# Nanobody design against a Bacillus subtilis group glycosyltransferase family 2 protein

Target, a glycosyltransferase family 2 protein (possibly one domain of it): MYKPCDKKTIVSFTMVKNEADIIEVFIRYNLKFLDHMFISINRPNDETRTILQNLLNEGLPITLWEDDDPSFEQNKKTTEAYHKISKEFNFDAIIFWTPMSLYMEI

Starting nanobody, numbered sequentially along the chain: QVQLVESGGGLVQAGGSLRLSCAASGFTVSDNVMRWYRQAPGKEREWVAAIRDGGGNTYYADSVKGRFTISRDNAKNTVYLQMNSLKPEDTAVYYCNVLARDPGRKKQPYWGQGTQVTVSA

Backbone model:
Amino acid sequence: MYKPCDKKTIVSFTMVKNEADIIEVFIRYNLKFLDHMFISINRPNDETRTILQNLLNEGLPITLWEDDDPSFEQNKKTTEAYHKISKEFNFDAIIFWTPMSLYMEI
Amino acid sequence: QVQLVESGGGLVQAGGSLRLSCAASGFTVSDNVMRWYRQAPGKEREWVAAIRDGGGNTYYADSVKGRFTISRDNAKNTVYLQMNSLKPEDTAVYYCNVLARDPGRKKQPYWGQGTQVTVSA
Repeated sequence: MYKPCDKKTIVSFTMVKNEADIIEVFIRYNLKFLDHMFISINRPNDETRTILQNLLNEGLPITLWEDDDPSFEQNKKTTEAYHKISKEFNFDAIIFWTPMSLYMEI
Repeated sequence: QVQLVESGGGLVQAGGSLRLSCAASGFTVSDNVMRWYRQAPGKEREWVAAIRDGGGNTYYADSVKGRFTISRDNAKNTVYLQMNSLKPEDTAVYYCNVLARDPGRKKQPYWGQGTQVTVSA
């Protein structure tokens, strides 16, 4: 008999800039079904970085890195993130999320 | 090889207490963030508590603050969840979790098989 008892490892990658109003809720909600969230922080001028650092310090399963590149080359940055994540981390699926208000800053 | 084994679950009346244990092997608990999660039938997995690597700061979900305490015994390489003032809503399978690696491999999350906690009214 085939036994589907093996747990799948599901992770995400999200690029954020100025999302202070929703980022904590977004992360806490998605961690209900994700094993890990990778978050790229792109030069915020609100409390986004501080909130994310507090969540990391709390021990939530997230990884943060800084993206100082001001360009909006989302496909290129997503591809680079995929390769960086898959080099260091085993996962069965990766989801590319954007918070609801991310692209409204353009 | 990284392994986590939970124990200490059981049936308890509301208002009661239980202590869960998570015995770890293949890594050092004090070098890693250790987490407890729970999942009730038909619901999403819920983060419950974490204890940080190094200094051992602790953090809790709002639903369990003041009632649950996460701790560790580094000599036994074991993490605990002391659950007090239990409510029927705490009924779930409780899982221990760590992000770690076997030597020469990539990082991945590891989960124990879980221990059932049932709180009767």

All structures and binding outcomes here were computed, and none was measured.

1. R35A+R52Y+K106T+Q108R changed all three CDRs of the starting nanobody, the first template. Binder R35, R52 and K106 had hydrogen-bonded to the target backbone at G59, L56 and S86 respectively, and binder Q108 to target N90. The variant ranked far lower and was dropped. It could not be placed reliably on the target. Losing polar anchors across the site was a plausible cause, but no single change could be blamed.

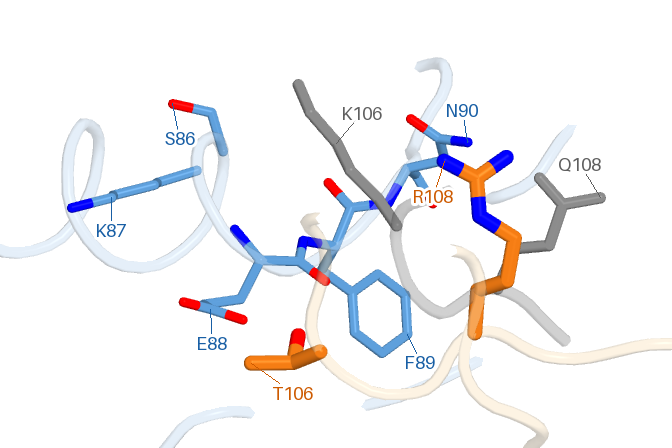
K106T+Q108R laid onto the template's pose near target S86 to N90, with old side chains in gray, new ones in orange and target residues in blue. Throughout, dashed lines are the polar contacts of just the one model drawn; the text follows the consensus of the predictions, so the two can differ.

2. Y59H replaced a CDR2 tyrosine that hydrogen-bonded to the backbone of target N57 and rested against target N57 and E58. The change was predicted to improve binding, and this variant became the template. Histidine kept the same hydrogen bond and the same neighbors, so the contacts did not explain the gain. A smaller, more polar ring may have suited the asparagine and glutamate beside it.

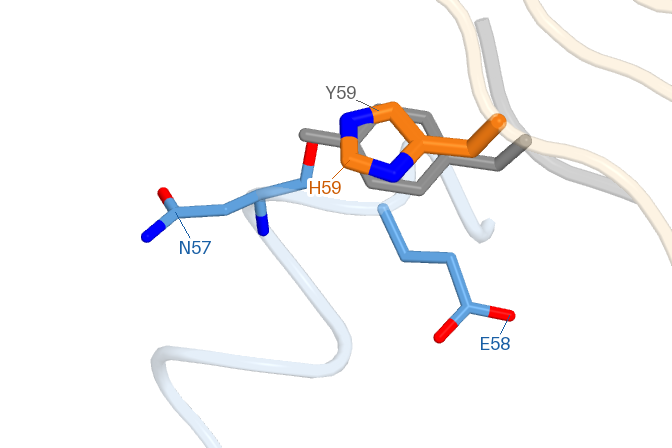
Y59H beside target N57 and E58.

3. A50Y put an aromatic ring on a CDR2 position where alanine had only grazed target E58 and G59. Predicted affinity decreased sharply, and A50 was retained. The model gave no dependable pose. Since even a methyl group reached the target here, there was probably too little room for tyrosine without pushing the two surfaces apart.

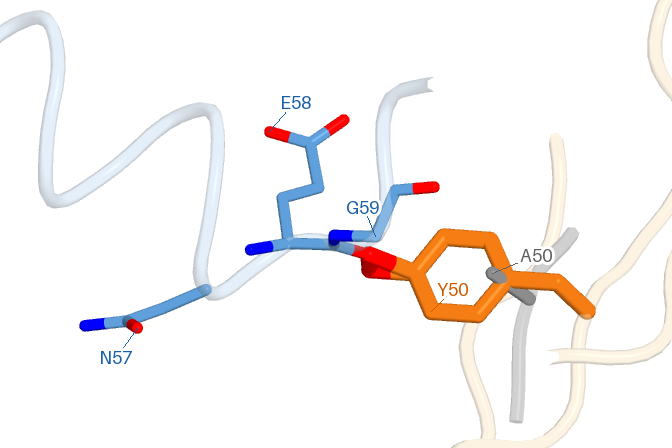
A50Y with target N57, E58 and G59.

4. V33S+A50V+K106Y+K107F altered two regions of the interface. Binder V33, in CDR1, had rested on target G59, with binder A50 close by. In CDR3, K106 had lain along target S86 to N90, while K107 paired its backbone with those of target E88 and N90 and leaned on F89. The variant was far inferior by the score and was set aside. Its position on the target was uncertain. Replacing flexible, positive lysines with rigid rings near the acidic target E88 may have hurt, as may reshaping the fit around target G59.

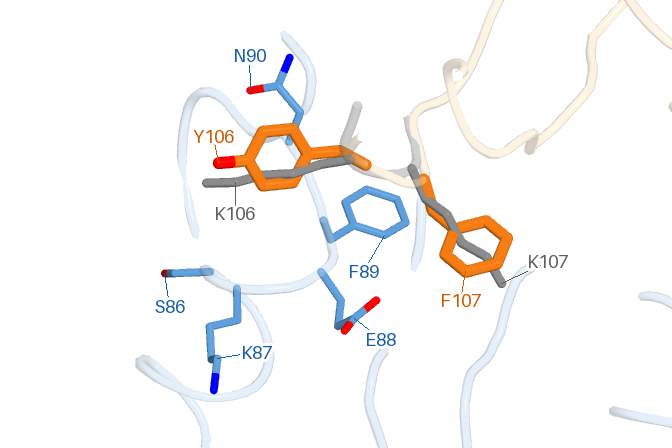
K106Y+K107F alongside target S86 to N90.

5. In V33T+R52S+Q108Y+P109F, the first two changes affected residues that met target G59 and the backbone of target L56. The others lay in CDR3, where Q108 had hydrogen-bonded to target N90 and P109 had nestled against target T9, D35 and F89. The combination was expected to reduce affinity greatly, so the template stayed as it was. No trustworthy complex emerged. Serine was probably too short to replace the arginine's hydrogen bond, and adjacent aromatic rings may have crowded the end of CDR3, but these effects were not separated.

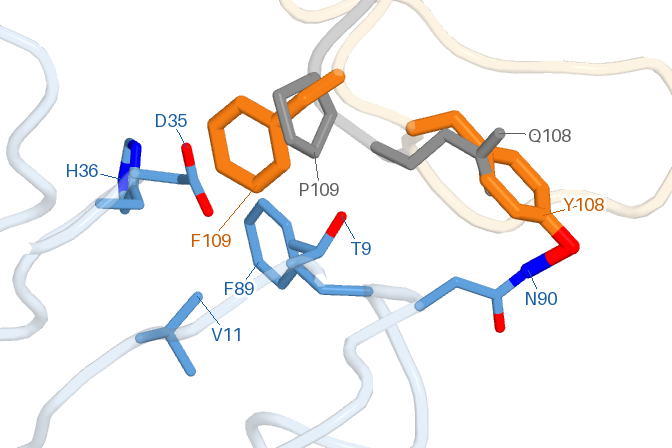
Q108Y+P109F with target T9, V11, D35, H36, F89 and N90.

6. R35G removed the CDR1 side chain that hydrogen-bonded to the backbone of target G59 and lay against target P61. This change alone was predicted to impair binding severely and was not kept. The nanobody no longer had a well-defined pose. Arginine can donate a hydrogen bond to a backbone carbonyl while its long stem covers a proline ring, and the loss of both roles was the likely cause. Glycine may also have loosened the nanobody's own backbone.

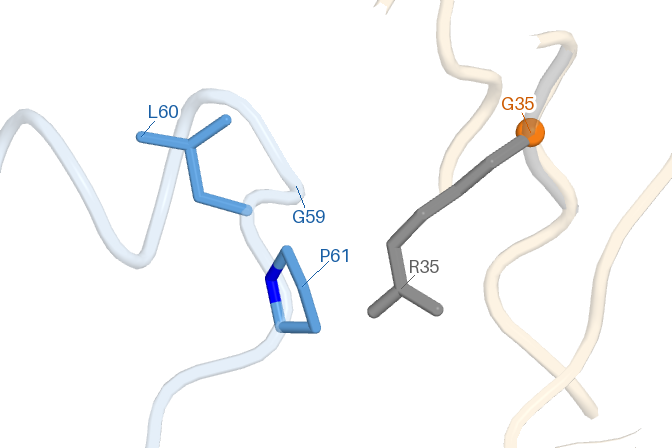
R35G laid onto the template's pose, with target G59, L60 and P61.

7. R35S placed a small polar residue at the same position, in place of the arginine that reached target G59 and P61. It ranked far below the template and was discarded, again without a reliable pose. Serine lacks the unusual flexibility of glycine, so a loosened backbone could hardly explain both results. More likely, its hydroxyl could not span the distance to the target.

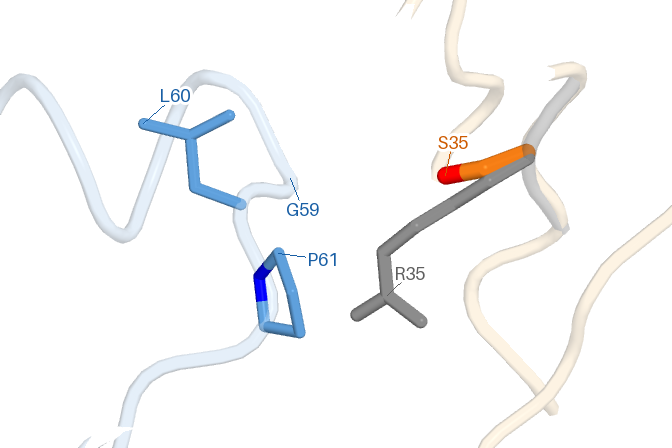
R35S overlaid on the template's pose near target G59, L60 and P61.

8. V33T+R52H+L99F+K106G changed the binder residues that touched target G59, the L56 backbone, F89 and the S86 to N90 stretch, in that order. Predicted affinity decreased steeply, and none of the changes was carried forward. The modelled placement was too doubtful to read contacts from. Histidine has less reach than arginine and glycine has no side chain to lay along the target, so both the CDR2 and CDR3 contacts may have suffered.

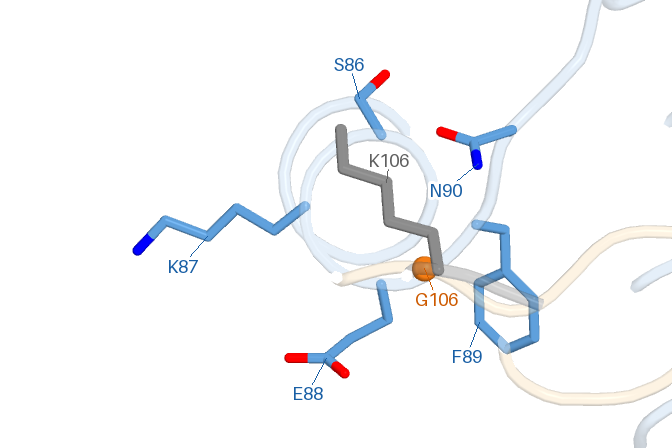
K106G next to target S86 to N90.

9. L99F, now made alone, enlarged the CDR3 leucine that sat against target F89. The variant was inferior by the score, and L99 stayed. Phenylalanine still met target F89 and also reached target H36, while binder Q39 gained contact with target M1 and binder A50 settled onto target G59. The added contacts did not explain the decline, though the rigid ring may have fitted less comfortably than leucine. The loss was smaller than in variant 8, suggesting that the other changes there had added to the damage.

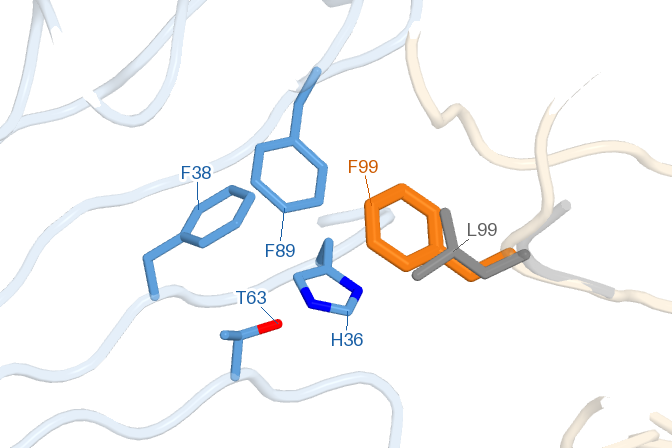
L99F among target H36, F38, T63 and F89.

10. R52E reversed the charge of the CDR2 arginine that hydrogen-bonded to the backbone of target L56. The change was expected to reduce affinity by a wide margin and was rejected. No pose could be assigned with confidence. Target L56 lay near the end of a helix, where exposed carbonyls favor hydrogen-bond donors and positive charge. Glutamate offers neither, and it may also have been repelled by target E58.

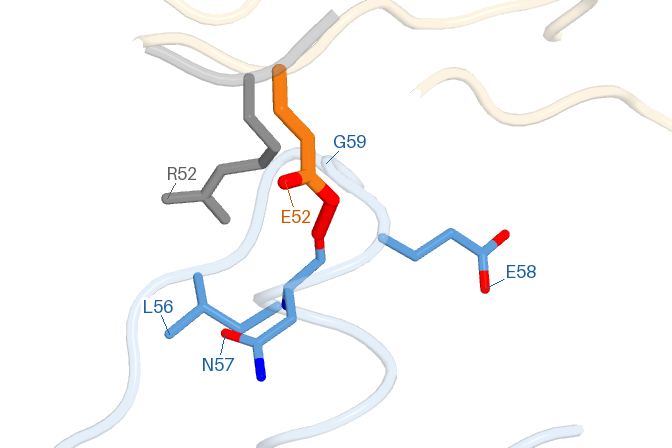
R52E with target L56, N57, E58 and G59.

11. V33K exchanged the compact CDR1 valine on target G59 for a long, charged residue. The variant ranked much lower, leaving V33 in the template. Lysine made only glancing contact with target L56 and G59, and the hydrogen bond from binder R52 moved from the backbone of target L56 to that of N57. The lysine apparently gave up a close fit against the glycine and disturbed a neighboring anchor as well.

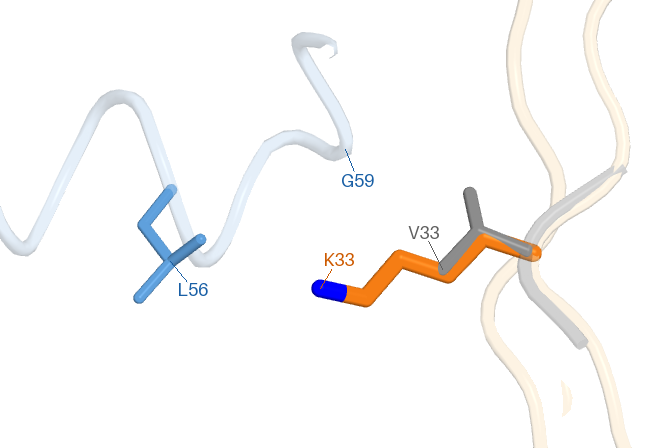
V33K near target L56 and G59.

12. P109L replaced the CDR3 proline that touched target T9, D35 and F89. It was predicted to impair binding and was not adopted. Leucine remained against target T9 and D35 but lost F89. That loss may have mattered, or a larger nonpolar side chain may have been a poor neighbor for the charged target D35.

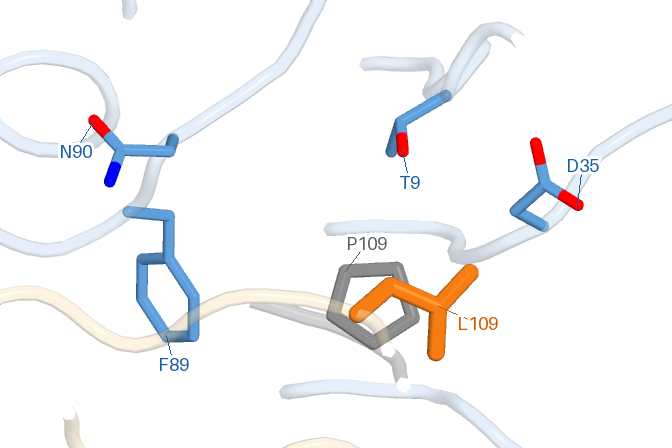
P109L with target T9, D35, F89 and N90.

13. A50S+R52K+L99R+R101Y changed CDR2 and CDR3 together. Binder A50 had skimmed target E58 and G59, and R52 had bonded to the target L56 backbone. Binder L99 had rested on target F89, and R101 had formed a salt bridge with target E88. By the score the variant was greatly inferior, and it was abandoned. The nanobody was modelled in a different pose, with S50 hydrogen-bonded to target E47 and R99 in a salt bridge with target D21. Binder K52 only brushed target A20, E47 and I51, as binder Y101 did target Y103. The changes had probably spoiled the match to the original site, and the new polar pairs did not compensate.

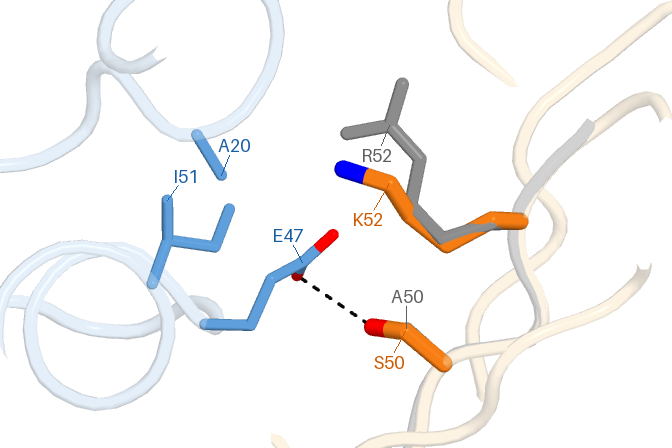
A50S+R52K with the old binder laid onto the new pose, near target A20, E47 and I51.

14. Q108T shortened the CDR3 glutamine that hydrogen-bonded to target N90 and lay against it. Predicted affinity increased, and the variant, carrying Y59H+Q108T, became the template. Threonine kept both interactions with target N90, although the salt bridge between binder framework R45 and target D35 disappeared. The contacts alone did not account for the gain. One possibility was that a short, branched side chain made the same bond with less loss of freedom and favored an extended backbone.

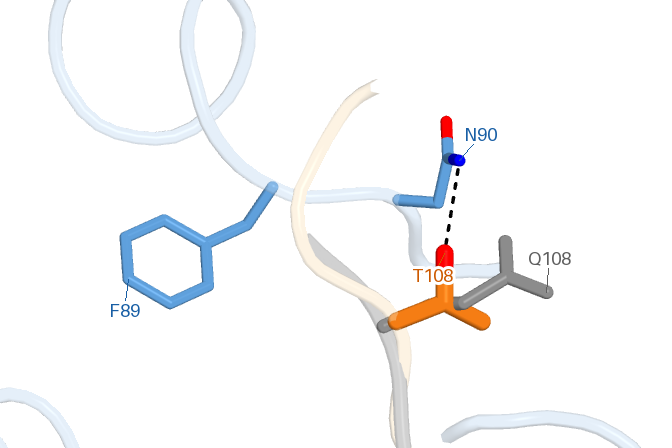
Q108T beside target F89 and N90.

15. K107V changed the CDR3 lysine that paired through its backbone with target E88 and N90 and leaned on target F89. The variant ranked lower than the new template and was dropped. Valine preserved those interactions and binder P109 gained contact with target F89, but the binder framework lost contacts, Y95 with target P4 and W111 with target P4 and C5. Backbone pairing was evidently not the whole story, and a longer, polar side chain may have suited this position better.

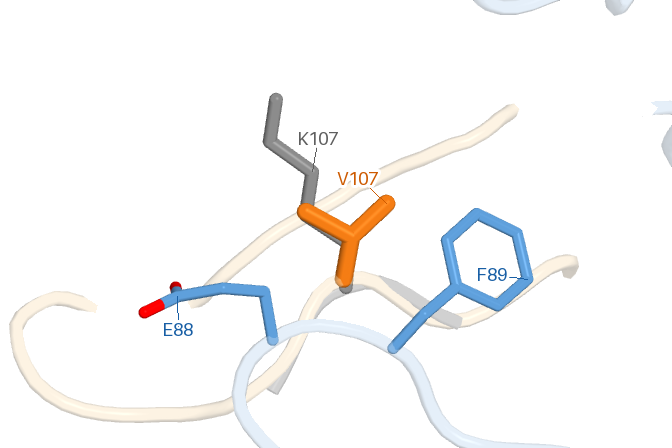
K107V with target E88 and F89.

16. R35Y put a large aromatic residue in place of the CDR1 arginine that bonded to the target G59 backbone and covered target P61. The change was predicted to impair binding strongly, and R35 was retained. As with glycine and serine, no convincing pose was found. Bulk and a hydroxyl were not enough, which suggested that the position depended on arginine's combination of reach, flexibility and a positively charged donor group.

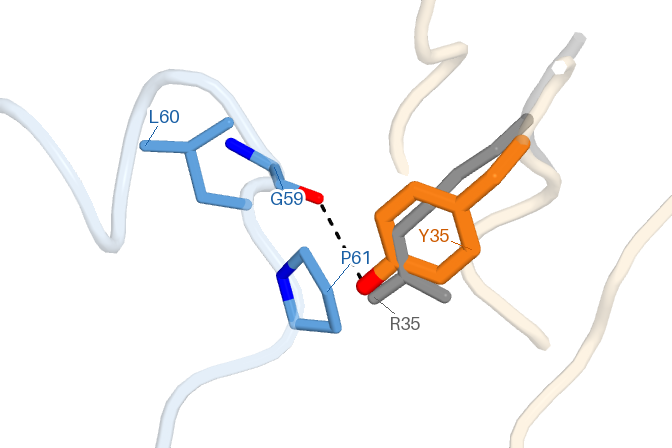
R35Y near target G59, L60 and P61.

17. N57S+R105G+K107Q+P109T included two binder residues with no lasting target contact, N57 in CDR2 and R105 in CDR3. Binder K107 had paired with the backbone of target E88 and N90 and touched F89, and in this template P109 lay against target T9 and D35. The combination was expected to enhance affinity and became the template. Q107 kept the lysine's interactions, T109 rested on target D35, and S57 and G105 still made no consistent contact. Binder R45 regained its salt bridge with target D35, and binder D102 formed a hydrogen bond to target N90. Meanwhile binder K106 lost contact with target K87, and W111 with target P4 and C5. Adding a glycine and removing a proline may have let CDR3 settle into better polar contacts, but no individual change could be credited.

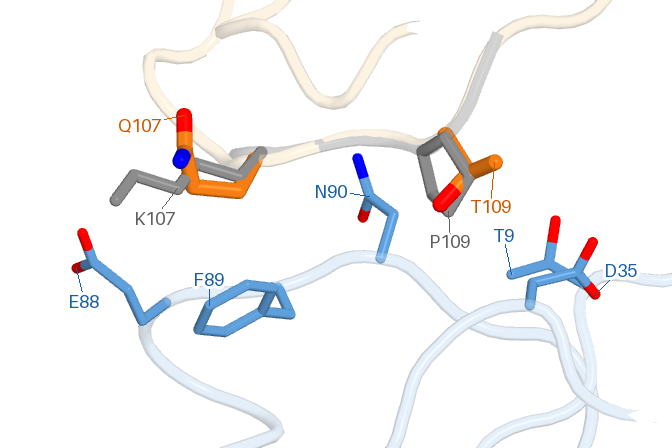
K107Q+P109T with target T9, D35, E88, F89 and N90.

The best design overall was variant 17, which carried N57S+Y59H+R105G+K107Q+Q108T+P109T. It ranked far higher than the starting nanobody, and its interface was predicted with confidence.

Final sequence: QVQLVESGGGLVQAGGSLRLSCAASGFTVSDNVMRWYRQAPGKEREWVAAIRDGGGSTHYADSVKGRFTISRDNAKNTVYLQMNSLKPEDTAVYYCNVLARDPGGKQTTYWGQGTQVTVSA

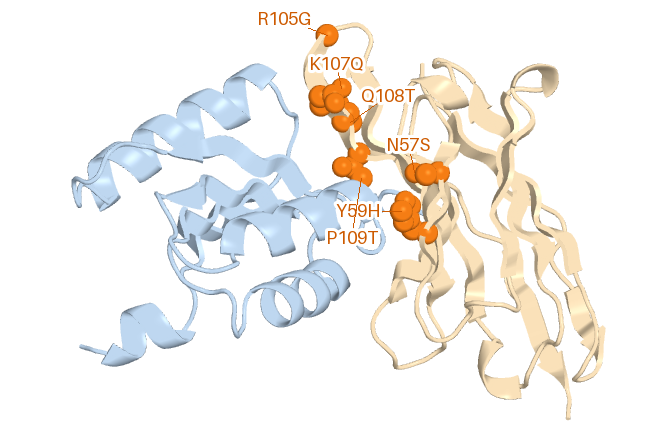
The whole final complex, with the target in pale blue, the binder in pale orange and side chains that differ from the start as orange spheres.

The predictions favored a binder that used CDR1 and CDR2 to hydrogen-bond to the exposed backbone of target L56 to G59. Binder R35 and R52 appeared to need long, positively charged donors, with the clearest evidence at R35, while histidine was preferred to tyrosine at binder position 59. Small nonpolar residues, V33 and A50, suited the close approach to target G59.

Along target S86 to N90, the favored CDR3 kept L99 against target F89, R101 paired with target E88, and K106 stretched along the surface. It had a long polar residue at position 107, whose backbone paired with the target's, and threonine at 108, which joined D102 in bonding to target N90. Threonine at 109 was accepted beside target D35, though only tested in combination. Binder framework residues E44, R45, W47 and W111 completed the interface on target K7, K32 to D35 and L60, but were never varied.

The predictions argued against replacing R35, placing an acid at binder position 52, or putting a long or bulky side chain at 33 or 50. Phenylalanine at 99, valine at 107 and leucine at 109 carried smaller but clear penalties. Gains in predicted affinity came from modest, mostly polar changes that preserved the hydrogen bonds to the target backbone.